# Mutating a minibinder against hydrogenase maturation factor HypA

The target is hydrogenase maturation factor HypA from Fastidiosibacteraceae.

Target sequence: MHEFSLCQSVITIVLDKAKSMGYEAQAVRQIELGVGQLAGVDIESMRFWFPVAAKDTPLVQSILNIAIKPAWAHCLTCTHDYQLSRFYDACPKCQSHDKEILTGQDMLVEKIEFVTSE

Starting binder sequence: SYKELFEKVLKFYKRNPDKLDDVLGVVIHFGDELLVELVREVFKNSDDEEVLTVLVEEVDEEQAKKVLKILKEVRPSAAERFEELLKEKRAQ

This is the structural model for those sequences.
Amino acid sequence: MHEFSLCQSVITIVLDKAKSMGYEAQAVRQIELGVGQLAGVDIESMRFWFPVAAKDTPLVQSILNIAIKPAWAHCLTCTHDYQLSRFYDACPKCQSHDKEILTGQDMLVEKIEFVTSE
Amino acid sequence: SYKELFEKVLKFYKRNPDKLDDVLGVVIHFGDELLVELVREVFKNSDDEEVLTVLVEEVDEEQAKKVLKILKEVRPSAAERFEELLKEKRAQ
């Protein structure tokens, strides 16, 4: 996964959302990004590249905050729901690898905080 | 400035040599001058087959000419290898 391109995508999403909400783009102060445990994203790389990607944009002064979201699977053998950190983790109850991933594969802009000065 | 950006790119590459594709993507995004400076820095003291292979896949024809010119200046052995790899790709 190319974290610089992901940062560019986040910037585009935030700018579009700010516009649709009637805010000036420069009013964006903080961006809360939820990153799933299984999203295949290197968080340190995203933090490194975000200021580079934002430099020549209205978001140059904004702060990217990243929260890692746990991943959950449903065992298709014994129906146990379990948390996992890797795709290949087995069900802790029955040791089956036959599963459906329920959550934790996505990246989402969860919140945009705007400057509310005065 | 491109100097400050280049320093950040080099710092990232030195910390994350296995993320060369990401580094080249950033460099190419910001322009050919940054690409040339990265090639100069990487090849001044080494032949790196992996970097040459990724360069062949990522650069267009104008960028390839600029890369080749710098390679000939700083590392003639790498320049010869880069030309071989380009010819192999074009034959496919």

All structures and binding outcomes here are computed predictions, with no affinity measurements behind them.

## E4I and F12M

The starting binder is the first reference, the design each variant must beat. What happens when its first helix takes E4I and F12M?

Result: Predicted affinity is lower. In the reference, binder F12 rests against target S45, F48 and W49, while binder E4 only grazes target K55. The variant has no reliable placement on HypA. Trading a flat aromatic ring for flexible methionine is a plausible cause, though the two mutations are not separated.

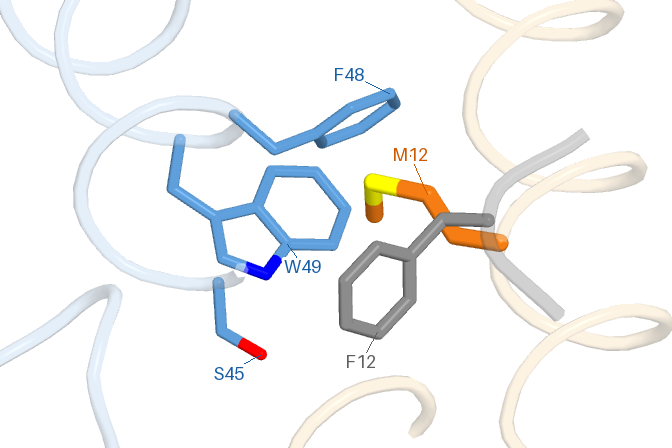
F12M overlaid on the reference pose near target S45, F48 and W49, with the old side chain gray, the new one orange and target residues blue. Only one of the repeated predictions is pictured each time, with dashes for its possible hydrogen bonds; the text counts only contacts that most of the models share.

## F6Y and V27I

How does the binder respond to F6Y in helix 1 and V27I in helix 2?

Result: The pair is predicted to destabilize the complex. Neither original residue keeps a steady contact with HypA, yet the variant's binding mode becomes uncertain. The contacts do not explain why an added hydroxyl and one extra carbon matter.

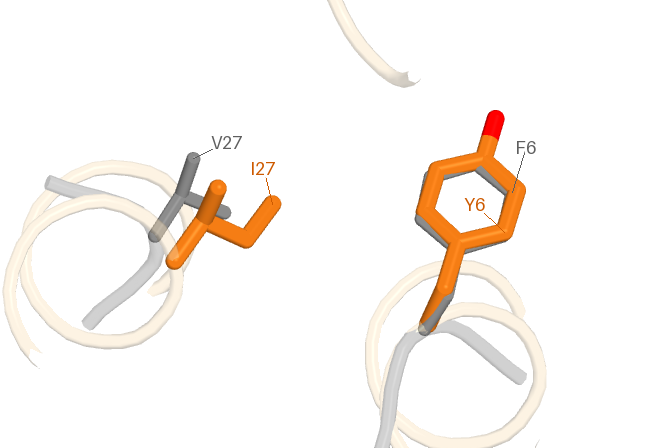
F6Y and V27I, with no target residue near enough to draw.

## F12L

What does the binder mutation F12L do alone?

Result: The modelled interface deteriorates, and no dependable bound arrangement emerges. Leucine is still hydrophobic, but its short, branched shape probably cannot cover target S45, F48 and W49 as the phenylalanine ring does. Being nonpolar appears insufficient beside these aromatic side chains.

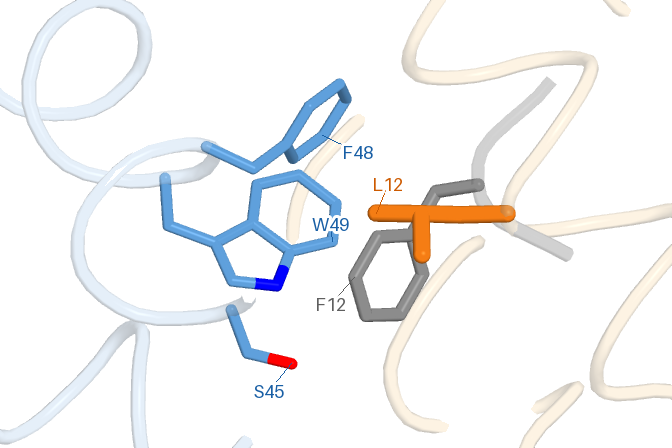
F12L beside target S45, F48 and W49.

## L5W and K8L

What follows from putting L5W and K8L into binder helix 1?

Result: This variant has lower predicted affinity. Binder L5 originally sits against target V52, and binder K8 brushes target F48 and V52. The new side chains cannot be placed on the target with confidence. Tryptophan may be too bulky here, although removing the lysine's charge could also contribute.

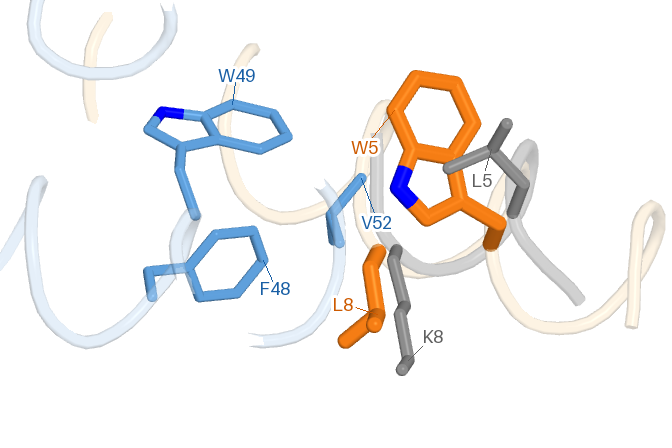
L5W and K8L overlaid on the reference pose, with target F48, W49 and V52.

## E4F and D22T

E4F and D22T each remove a negative charge from the binder. How does the complex fare?

Result: Together they are predicted to destabilize it. Binder D22, in helix 2, lies near the similarly charged target E3, and binder E4 has only a glancing contact with target K55. Threonine should remove the repulsion, but the variant finds no well-defined position, so any benefit is hidden.

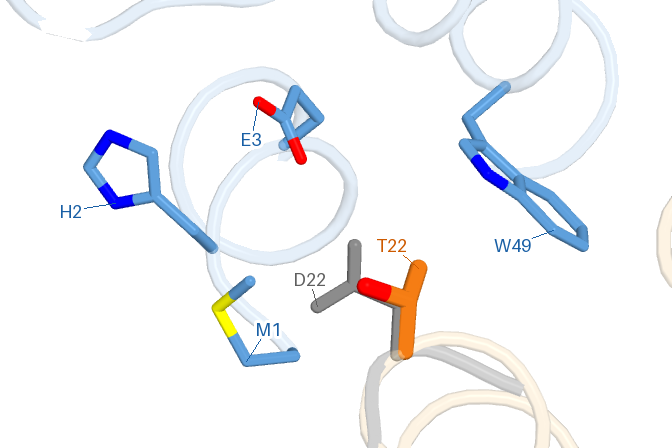
D22T near target M1, H2, E3 and W49.

## L20Y and D48E

What is the effect of L20Y in binder helix 2, combined with D48E in a binder loop?

Result: Predicted affinity is lower than for the reference. Neither original side chain touches HypA consistently, and the variant's placement is unresolved, so the contacts offer no explanation.

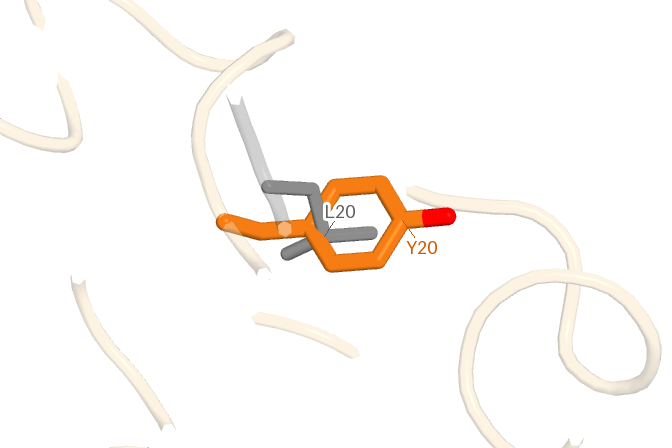
L20Y, with no target residue within drawing distance.

## E37D and V56A

What happens when E37D and V56A shorten side chains in binder helices 3 and 4?

Result: The modelled interface deteriorates. Both positions lack steady target contacts in the reference, and the variant has no convincing bound pose. An effect on the binder's own fold is conceivable, but the contacts reveal no cause.

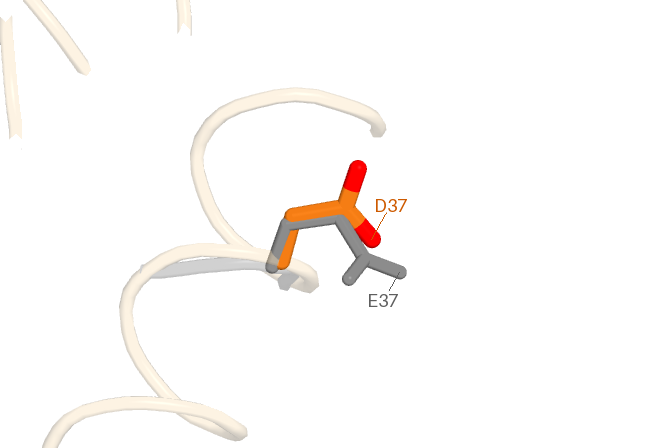
E37D overlaid on the reference pose, with no target residue close enough to show.

## V9L and G25T

How do V9L in binder helix 1 and G25T in helix 2 affect the prediction?

Result: They are predicted to destabilize the complex. Binder V9 lies against target W49, whereas binder G25 has no regular partner. The variant cannot be positioned reliably. Leucine might crowd the tryptophan, or the branched threonine might suit its helical site poorly.

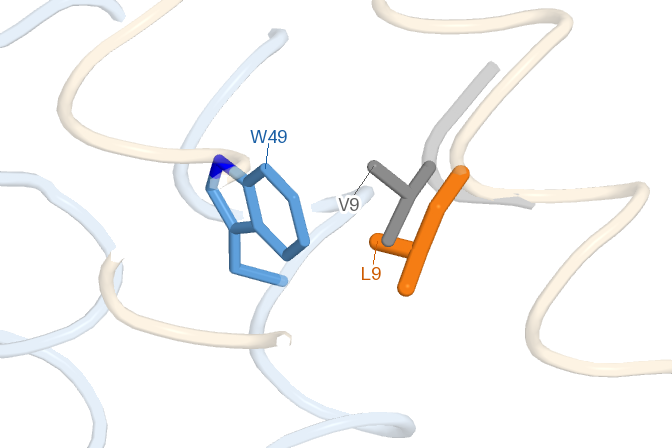
V9L next to target W49.

## F12N and D22N

What if the binder takes two asparagines, through F12N and D22N?

Result: Predicted affinity is lower. D22N removes the charge near target E3, but F12N leaves a small polar amide where a ring met target S45, F48 and W49. No clear binding mode remains. Lost aromatic packing probably outweighs any electrostatic relief, though neither mutation is tested alone.

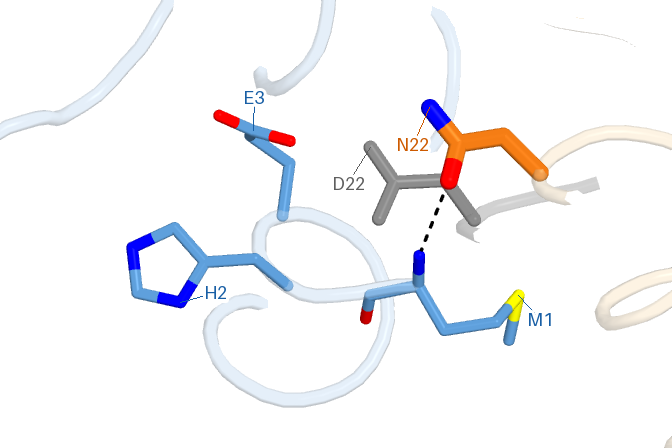
D22N near target M1, H2 and E3.

## I28V and K44E

How does the binder fare with I28V in helix 2 and the charge reversal K44E in helix 3?

Result: Its modelled interface deteriorates. Binder I28 and K44 make no lasting contact with HypA in the reference, and the variant's pose is uncertain. Direct contacts do not account for the decline.

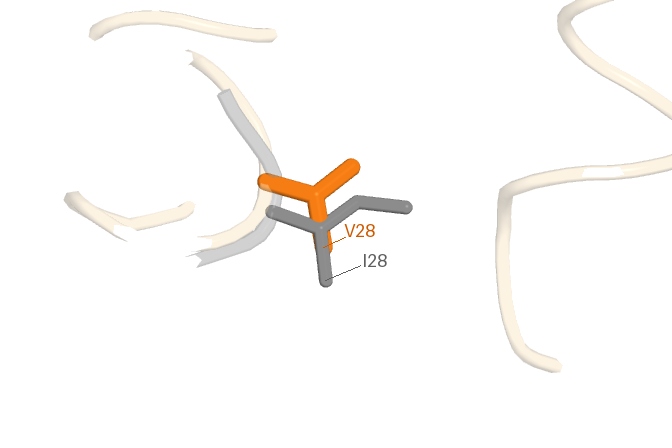
I28V, with no target residue close enough to appear.

## F12W

What does a larger aromatic side chain do in the binder mutation F12W?

Result: It is predicted to destabilize the complex. Phenylalanine's packing against target S45, F48 and W49 gives way to an unreliable pose. Since leucine also fares worse, as do the variants containing methionine or asparagine, the site seems to favor phenylalanine's particular size and shape.

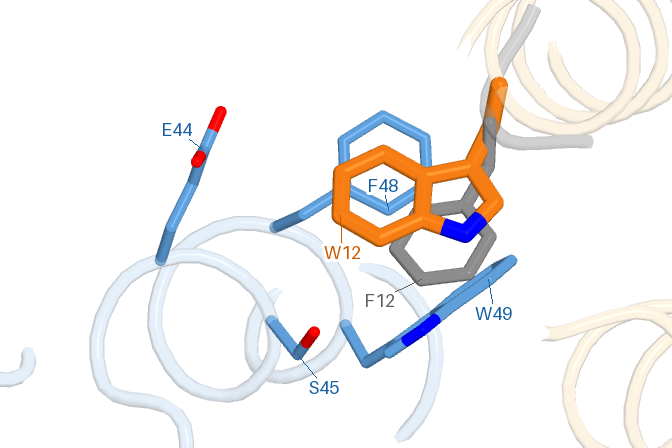
F12W with target E44, S45, F48 and W49.

## L5F

What does L5F alone change in binder helix 1?

Result: Predicted affinity is lower with phenylalanine. The original leucine meets target V52, while the variant gives no trustworthy contacts to compare. A rigid ring may fit this small aliphatic partner less well than leucine does.

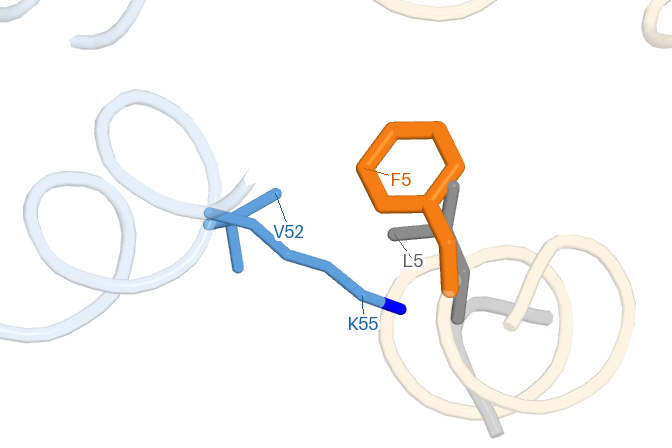
L5F beside target V52 and K55.

## L5Y and D21N

What comes of pairing L5Y with D21N in binder helix 2?

Result: The modelled interface deteriorates. In the reference, binder L5 touches target V52 and binder D21 has no steady partner; the variant lacks a reliable pose. D21N may contribute, but the tryptophan, phenylalanine and tyrosine variants together suggest that binder position 5 accommodates aromatic bulk poorly.

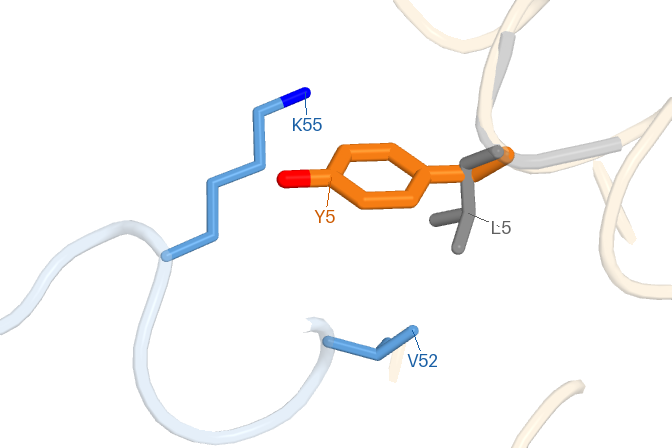
L5Y overlaid on the reference pose, near target V52 and K55.

## G25E

The reference is still the starting binder. What happens when G25E adds an acidic side chain to helix 2?

Result: The mutation is predicted to stabilize the complex. Where glycine made no steady contact, binder E25 hydrogen-bonds to target H2 and S5 and also lies against that histidine. Elsewhere, binder K19 stops packing against target D42.

Glutamate probably helps by carrying hydrogen-bond acceptors out to the histidine ring and serine hydroxyl, a reach the shorter threonine tried earlier may lack. It also generally favors helices more than glycine or threonine does. G25E is carried forward in the new reference.

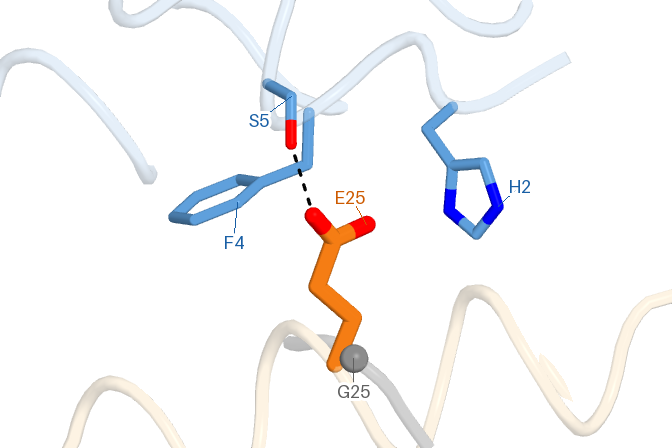
G25E with target H2, F4 and S5.

## V26A and H29W

With E25 in place, how do V26A and H29W in binder helix 2 perform?

Result: Predicted affinity is much higher. Binder A26 keeps the contacts that valine made with target F4 and W49. Binder W29 lies against target F4 as histidine did, but gives up the hydrogen bond to target Q8. Binder K19 also loses its hydrogen bond to target S45.

The new contacts appear on helix 1, where binder Y2 and L5 now touch target K55, and Y2 hydrogen-bonds to target D56. A smaller residue at 26 and a broader ring at 29 may let both helices settle more snugly, although neither mutation can be credited alone. Both join the reference.

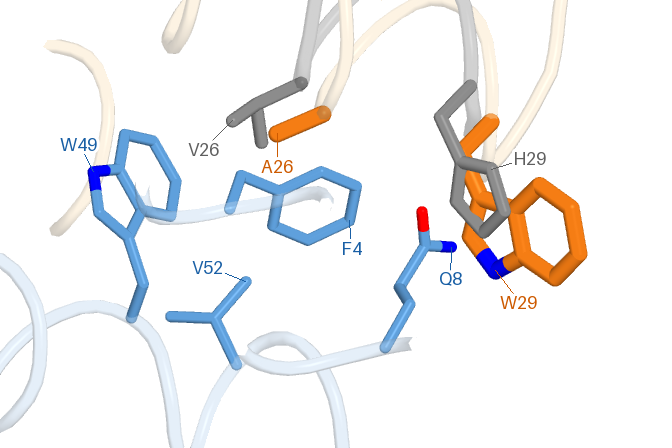
V26A and H29W among target F4, Q8, W49 and V52.

## Y2F and D22I

What happens when Y2F and D22I remove polar groups from this binder?

Result: The modelled interface deteriorates sharply. Binder Y2 rests against target K55 and D56 and hydrogen-bonds to D56, whereas F2, lacking the hydroxyl, holds no steady contact. Binder D22, despite its charge, hydrogen-bonds to the backbone of target E3 and touches target H2 and W49. I22 keeps only the W49 contact.

The losses spread: binder L5 separates from target V52 and K55, and binder V23 from target W49. The two polar groups may anchor opposite ends of the interface, but their individual shares are unknown. Neither mutation is kept.

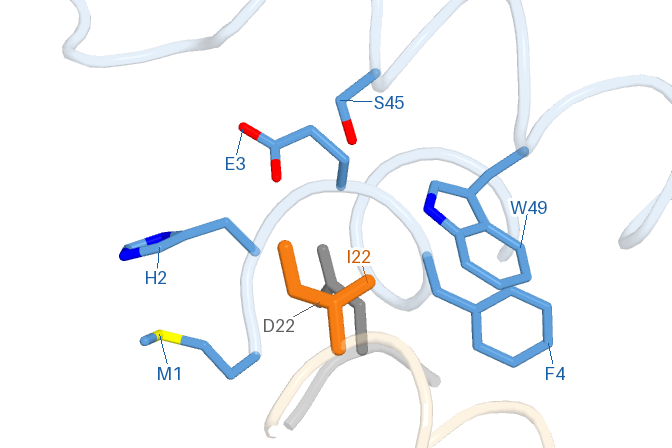
D22I with target M1, H2, E3, F4, S45 and W49.

## K19Q and D22S

How does the binder respond to neutral polar side chains, with K19Q in the loop before helix 2 and D22S within that helix?

Result: The modelled interface improves. Binder K19's salt bridges to target E3 and D42 are exchanged for hydrogen bonds from Q19 to target E3, S45 and W49. Binder S22 hydrogen-bonds to the backbone of target M1, E3 and F4, where aspartate bonded only to E3. It also forms a backbone-to-backbone hydrogen bond with target M1 and nestles against target F4 and W49. Binder F12 regains contact with target S45.

Serine plausibly fits close to the target's N-terminal backbone without repelling E3, while glutamine's amide can both donate and accept hydrogen bonds. The gain belongs to the pair, and both mutations enter the reference.

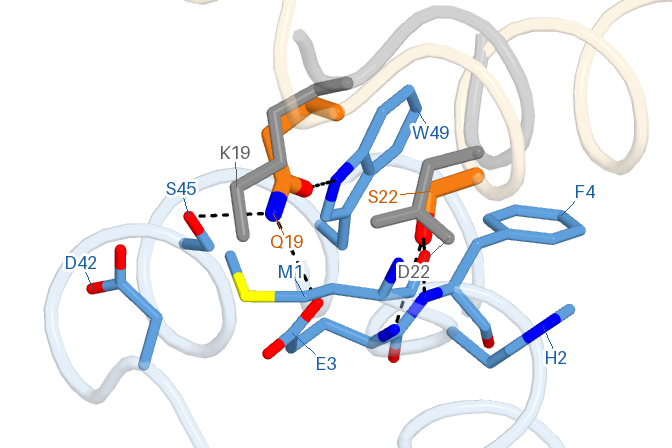
K19Q and D22S with target M1, H2, E3, F4, D42, S45 and W49.

## A26M

What does a longer side chain do in the binder mutation A26M?

Result: It is predicted to destabilize the complex severely. Alanine sits against target F4 and W49, and with methionine no credible bound arrangement is found. There is probably little spare room beside these rings, consistent with the earlier gain when valine became alanine alongside H29W. The reference keeps A26.

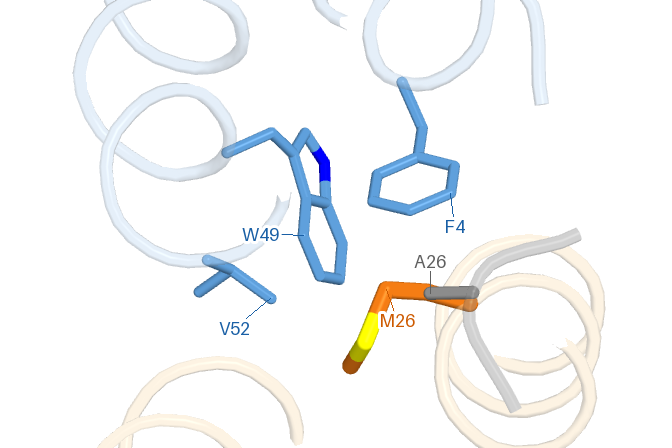
A26M near target F4, W49 and V52.

## Q19I

What is the effect of Q19I in the binder loop?

Result: Predicted affinity is far lower. Glutamine hydrogen-bonds to target E3, S45 and W49, while the isoleucine variant has no dependable pose. Its hydrocarbon side chain can supply neither those bonds nor the salt bridges lysine once made, which likely explains the loss. Q19 stays.

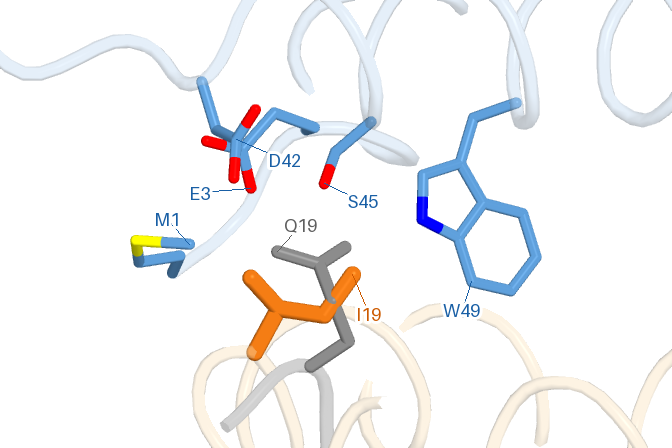
Q19I overlaid on the reference pose, with target M1, E3, D42, S45 and W49.

## G25E, V26A, H29W, K19Q and D22S together

The best design overall carries these five mutations. Its predicted affinity is much higher than that of the starting binder, and its interface is modelled with confidence.

Final binder sequence: SYKELFEKVLKFYKRNPDQLDSVLEAVIWFGDELLVELVREVFKNSDDEEVLTVLVEEVDEEQAKKVLKILKEVRPSAAERFEELLKEKRAQ

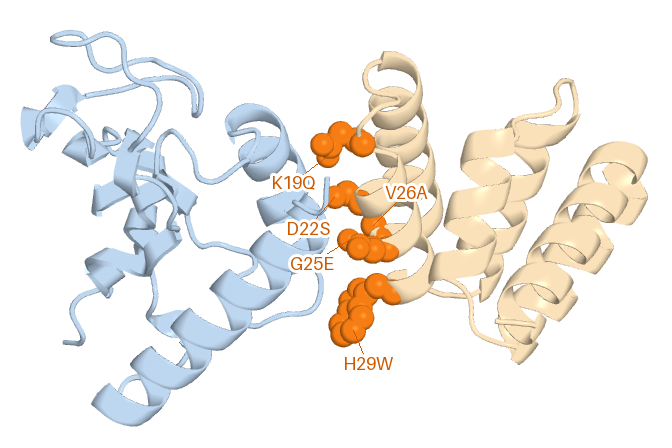
The whole final complex, with the target pale blue, the binder pale orange and side chains that differ from the start as orange spheres.

## What does HypA want from a binder?

The predictions favor a closely fitted nonpolar surface over target F4, F48, W49 and V52. Binder helix 1 supplies leucine at 5, valine at 9 and phenylalanine at 12. Helix 2 adds V23, a small alanine at 26, and aromatic rings at 29 and 30 against target F4.

Around that surface, they favor hydrogen-bonding side chains: binder Y2 for target D56, Q19 for target E3, S45 and W49, a small neutral S22 for the target's N-terminal backbone, and E25 for target H2 and S5. Of the retained mutations, only G25E is introduced alone; the others arrive in pairs.

The predictions argue against aromatic bulk at binder position 5, replacing F12, a long side chain at 26, and stripping polar groups from position 19 or from 2 and 22 together. Even mild-looking mutations outside the contact surface accompany lower predicted affinity in the starting binder, so those positions should not be assumed free to change.